# Tuning a nanobody against an HTH cro/C1-type domain

The target is an HTH cro/C1-type domain-containing protein from the Terrabacteria group.

Target sequence: MENKKDENYVYYLVAHNLKKQRKLKGLTQSKFAEACNYSDGFIMNIESKKYYQTFSLGTLWKFAEVLDIDIRLFFEPIEEDTNKKN

Starting nanobody, numbered sequentially along the chain: QVQLVESGGGLVQAGGSLRLSCAASGRSFTSYSFGWFRQAPGKEREFVAAIGKILGITYYADSVKGRFTISRDNAKNTVYLQMNSLKPEDTAVYYCAARPRSLGSPESPSAYGYWGQGTQVTVSS

This is the structural model for those sequences.
Amino acid sequence: MENKKDENYVYYLVAHNLKKQRKLKGLTQSKFAEACNYSDGFIMNIESKKYYQTFSLGTLWKFAEVLDIDIRLFFEPIEEDTNKKN
Amino acid sequence: QVQLVESGGGLVQAGGSLRLSCAASGRSFTSYSFGWFRQAPGKEREFVAAIGKILGITYYADSVKGRFTISRDNAKNTVYLQMNSLKPEDTAVYYCAARPRSLGSPESPSAYGYWGQGTQVTVSS
């Protein structure tokens, strides 16, 4: 489930940041899927912790374009490590 | 590629309002995000406002929040900057800019590849 040290961690990291950024823009999964011209199920699978849904770099680029964010934000470290000091 | 022409600048008294327009021609208007920047004499070009291409997400410099509103009309291929409660420090040449990709920050001039000629806004006290 939470295997942070294997190759699936990159997909987990991107999925976490996608969900964060989508919510910051006030979008449901359904509205975001519609804006990207993808199915609700595809977005749901990407964001799910149960499945490490793979996707192309072109798909990730489309997500950044729809959210109007720099694609590099999908790789921001997860904040839980920065909060452990307090 | 896209060509941008600003209009609506002029002289206005403090507390007044102006509406700037940026007419875009060339490639599809809906393929671009847009920004407004301004530059006063002897100062660096500064971010004013930006609007996204797909969802129309807006961004504002802190100095203009609550006073300025950016909008876009895809049917008219035009971007607007409504400027209310104008102050002498808003005096500058205002530039419309366009970018086709979301790389970089919407607040950074370097993220924009296409620029208008600018329109002068002068706010007198």

Every structure here is computed, and every binding outcome is inferred from those models rather than measured.

## CDR3 and the CDR2 hydrophobic contacts

Problem: I'm worried that S102→R in the binder's CDR3 might wreck binding. Should I be?

Solution: Yes, binding is predicted to worsen. S102 hydrogen-bonds to target E65 and rests against D68. Arginine looks suited to these acidic neighbours, but the candidate has no reliable pose to explain the loss.

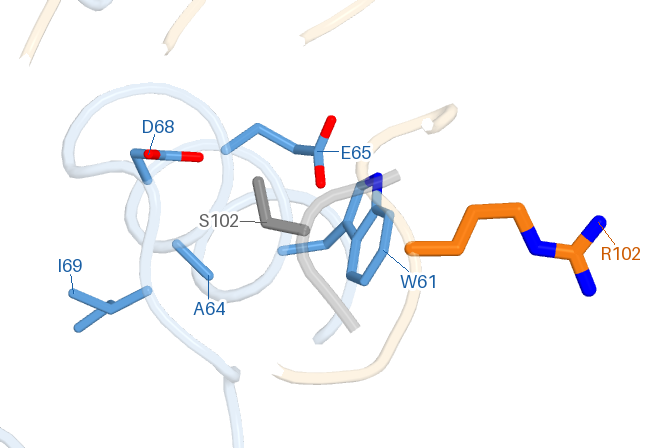
S102→R overlaid on the earlier pose, with the old side chain gray, the new one orange, and target residues including E65 and D68 blue. In every panel, a dashed line is a polar contact in that particular model; the discussion ignores those that don't recur across predictions.

Problem: Does I57→F + L103→R give better affinity than the starting design has?

Solution: Yes, better predicted affinity, and both mutations are kept. In CDR2, I57 reaches only target K25, whereas the larger F57 also meets L27 and L67, plausibly burying more hydrophobic surface. In CDR3, R103 just grazes target D70, and positions 101 and 103 both lose their packing against target W61.

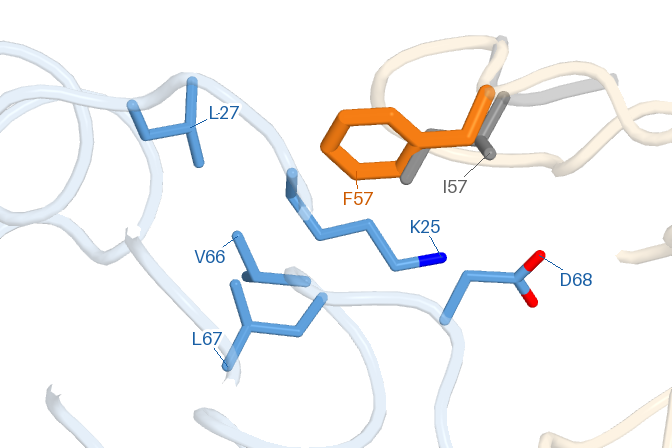
I57→F beside target K25, L27 and L67.

Problem: Can you tell me whether L55→K gains or loses affinity?

Solution: It loses a great deal of predicted affinity. Binder L55 nestles against target L27, A35 and V66. The candidate cannot be placed confidently, but this nonpolar patch probably offers a charged lysine little compensation for leaving water.

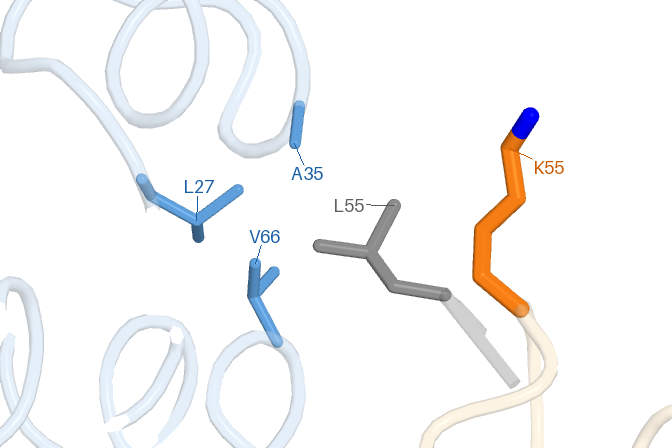
L55→K overlaid on the earlier pose, near target L27, A35 and V66.

## CDR3 and the target's acidic stretch

Problem: Should I worry that R101→Y might ruin binding?

Solution: No, it is predicted to enhance binding and is carried forward. Binder R101 only brushes target E65, while Y101 lies against target W61, a natural partner for an aromatic ring. Binder S102 also gains a backbone-to-backbone hydrogen bond with target D70.

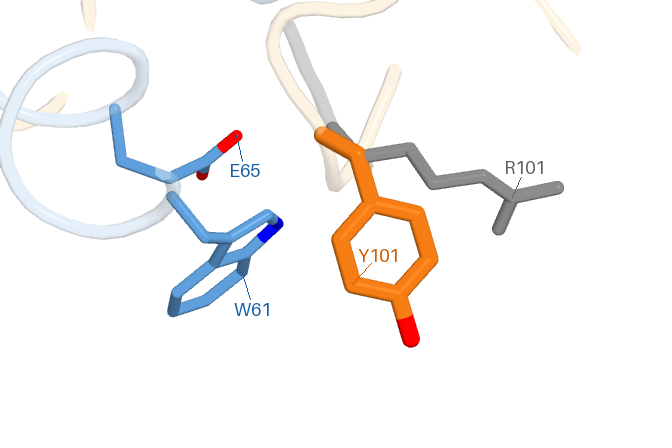
R101→Y beside target W61 and E65.

Problem: Does S33→T + S102→R give better affinity than the best design so far?

Solution: No, far poorer predicted affinity. CDR1 position 33 skims target D68 either way. R102 forms salt bridges with target E65 and D68, but serine's backbone bond to target D70 disappears, as does binder R99's salt bridge to D68. The two arginines may compete for that carboxylate.

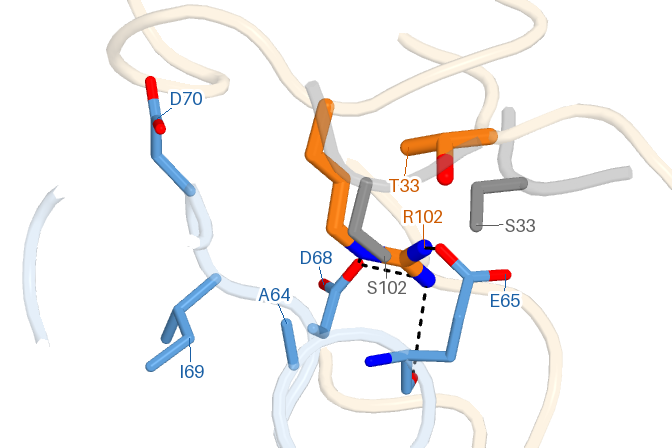
S33→T + S102→R near target E65, D68 and D70.

Problem: Does the R99→N + S102→R + G113→D candidate gain or lose affinity?

Solution: It gains predicted affinity, and all three mutations stay. R102 gives up serine's hydrogen bonds, lies along target D68, I69 and D70, and takes over the D68 salt bridge from binder R99. Binder N99 has no lasting target contact, nor does position 113 before or after. Removing R99 may relieve competition between the arginines, although a contribution from D113 cannot be excluded.

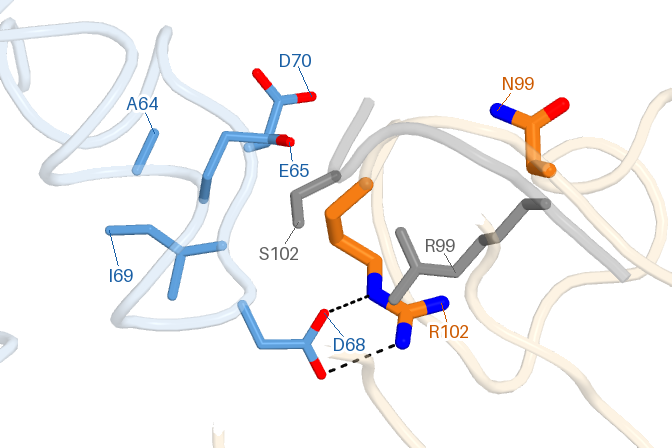
R99→N + S102→R near target D68, I69 and D70.

Problem: I'm concerned that L55→A + R102→G + G104→Y might spoil binding. Should I be?

Solution: Yes, binding is predicted to worsen sharply, and no dependable pose emerges. Alanine probably underfills the target's nonpolar patch, glycine cannot keep the salt bridge to target D68, and tyrosine may disturb binder G104's backbone hydrogen bond to target D70. Their effects cannot be separated here.

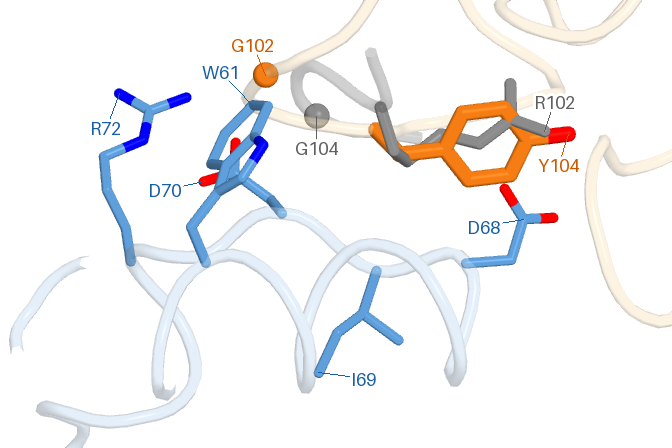
R102→G + G104→Y overlaid on the earlier pose, near target D68, D70 and R72.

## CDR2 positions 55 and 59

Problem: Does G52→N + L55→I + Y59→W improve affinity over the best design so far?

Solution: No, modelled affinity is far poorer, and the pose is uncertain. Binder G52 sits at the edge of target D68, and Y59 hydrogen-bonds to target K25 and D68. Asparagine adds bulk, tryptophan lacks tyrosine's hydroxyl, and isoleucine branches differently from leucine against the nonpolar patch. Any of these could matter.

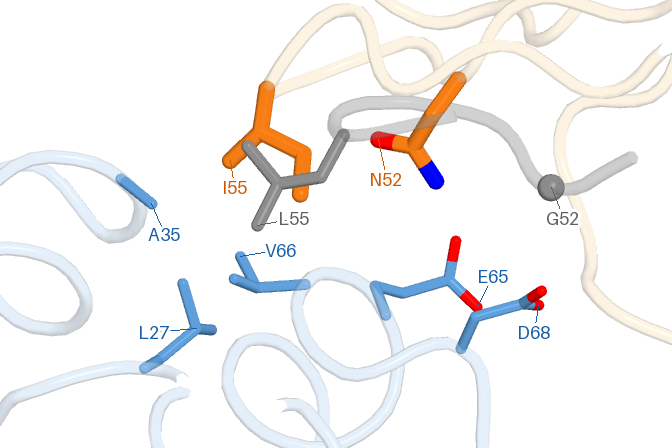
G52→N + L55→I near target L27, A35, V66 and D68.

Problem: Tell me, does L55→I + Y59→F + R102→G gain or lose affinity?

Solution: It is predicted to lose heavily. There is no trustworthy pose, but phenylalanine lacks the hydroxyl and glycine the charge with which the old side chains engage target D68. Isoleucine's share is again unknown.

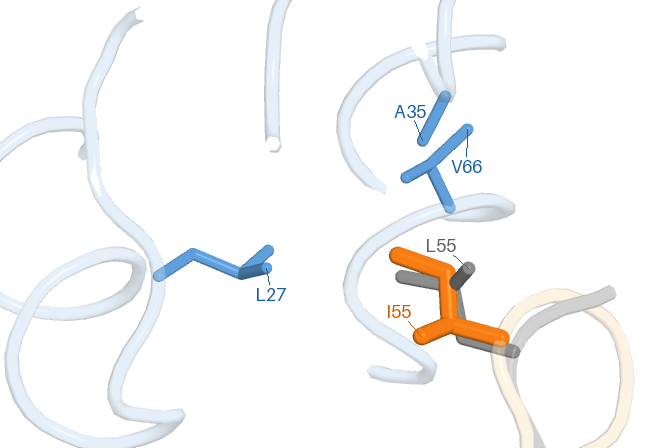
L55→I beside target L27, A35 and V66.

Problem: Is there reason to fear that L55→Y + Y59→D wrecks binding?

Solution: Yes, much weaker binding is expected. Y55 keeps leucine's contacts with target L27, A35 and V66 and adds a hydrogen bond to the target's K31 backbone. D59, however, loses tyrosine's hold on target K25 and D68. That makes it the likelier cause, since aspartate is short and may be repelled by D68.

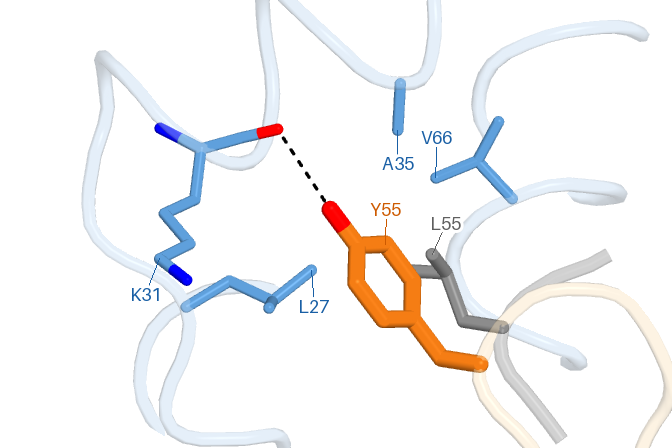
L55→Y beside target L27, K31, A35 and V66.

## Glycines and CDR3 side chains

Problem: Does G104→S give this binder better affinity than the best design so far?

Solution: No, far poorer computed affinity. The backbone of G104 hydrogen-bonds to target D70, whereas S104 hardly reaches it. Glycine may allow a backbone shape or close approach that even a small side chain prevents.

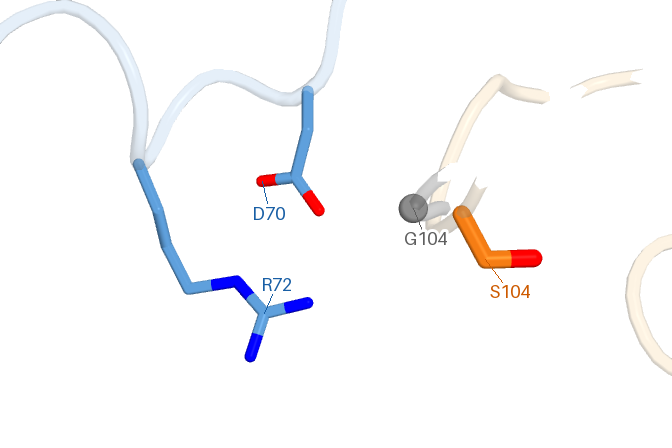
G104→S near target D70 and R72.

Problem: Is affinity gained or lost with G52→Q + L55→D + P100→Q?

Solution: A large loss is predicted, with no settled pose. Binder G52 and P100 make only glancing contact with target D68 and E65, respectively, though both may shape their loops. Aspartate at 55, like lysine earlier, would bring charge to a nonpolar patch.

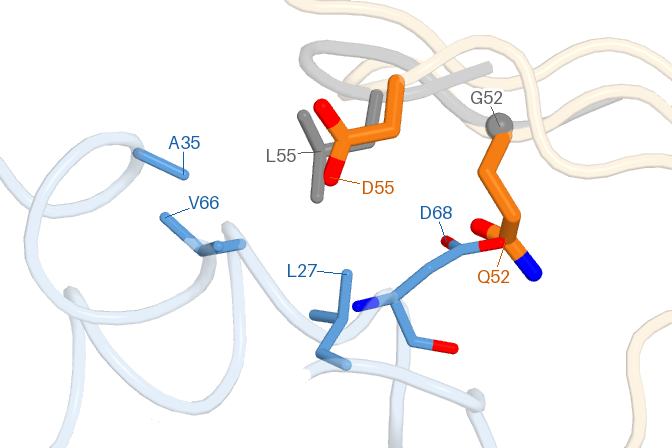
G52→Q + L55→D overlaid on the earlier pose, near target L27, A35, V66 and D68.

Problem: I'm worried that P100→D + R103→N might damage binding. Should I be?

Solution: Yes, binding is predicted to worsen. N103 hydrogen-bonds to target R72, which R103 only brushes, and D100 stays as marginal to target E65 as proline is. Meanwhile binder Y101 loses its contact with target W61, perhaps because the loop shifts without its rigid proline.

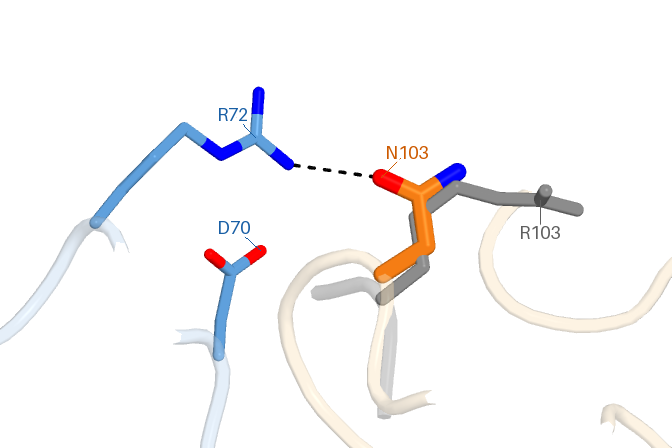
R103→N near target D70 and R72.

Problem: Does the reversion R102→S give better affinity than the best design so far?

Solution: No, predicted affinity is far poorer. Serine hydrogen-bonds to target E65 but forfeits arginine's salt bridge and packing along D68 to D70, and binder Y101 parts from target W61. Serine is favored in the starting design and arginine here, so the preference appears to depend on surrounding residues, plausibly on whether binder R99 already engages D68.

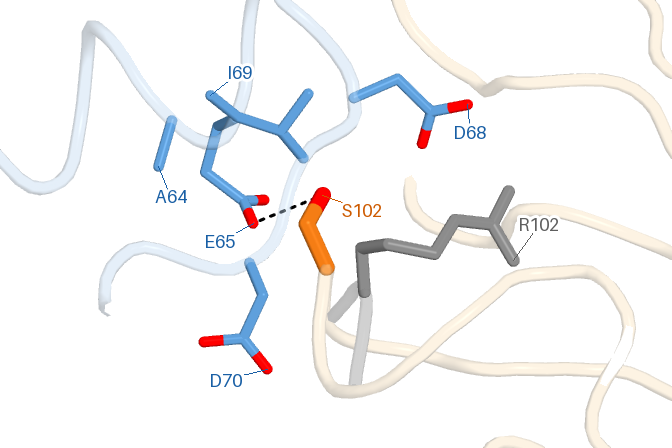
R102→S near target E65, D68, I69 and D70.

## The aromatic contacts

Problem: Can you tell me whether G52→S + F57→L + Y101→R gains or loses affinity?

Solution: It loses a great deal of modelled affinity and has no reliable placement. The binder gives up the rings facing target L27, L67 and W61, while serine adds a side chain near target D68. Lost packing is a reasonable guess.

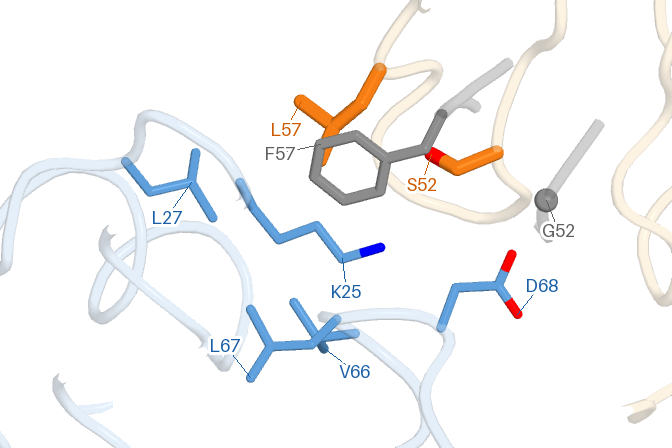
G52→S + F57→L near target K25, L27, L67 and D68.

Problem: Should I worry that F57→L alone might hurt binding?

Solution: Yes, weaker binding is predicted. L57 still touches target K25 but misses L27 and L67, just as the original isoleucine does. Hydrophobicity alone seems insufficient without the ring's reach.

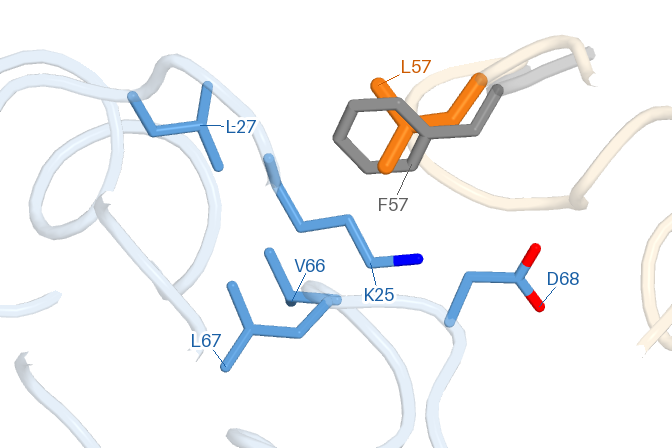
F57→L beside target K25, L27 and L67.

## The whole interface

The best design overall carries I57→F + R99→N + R101→Y + S102→R + L103→R + G113→D. It is predicted to bind far better than the start, with moderate confidence in the modelled interface.

Final sequence: QVQLVESGGGLVQAGGSLRLSCAASGRSFTSYSFGWFRQAPGKEREFVAAIGKILGFTYYADSVKGRFTISRDNAKNTVYLQMNSLKPEDTAVYYCAANPYRRGSPESPSAYDYWGQGTQVTVSS

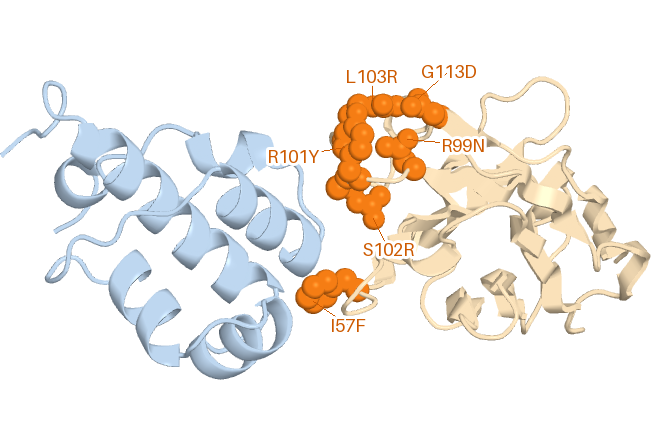
The final complex, with the target pale blue, the binder pale orange, and side chains that differ from the start as orange spheres.

In CDR2, the predictions favor leucine at 55 against target L27, A35 and V66, and phenylalanine at 57 spanning target K25, L27 and L67. Tyrosine at 59 supplies hydrogen bonds to target K25 and D68, though it is never changed alone. Binder K53 forms a salt bridge with target E65 and binder I54 rests against target E65 and V66, but neither is varied.

In CDR3, they favor tyrosine at 101 against target W61, glycine at 104 for its backbone bond to target D70, and arginine at 102 for target D68 when accompanied by binder N99 and D113. They argue against charge at binder position 55, a smaller aliphatic residue at 57, a side chain at 104, and arginines at 99 and 102 together.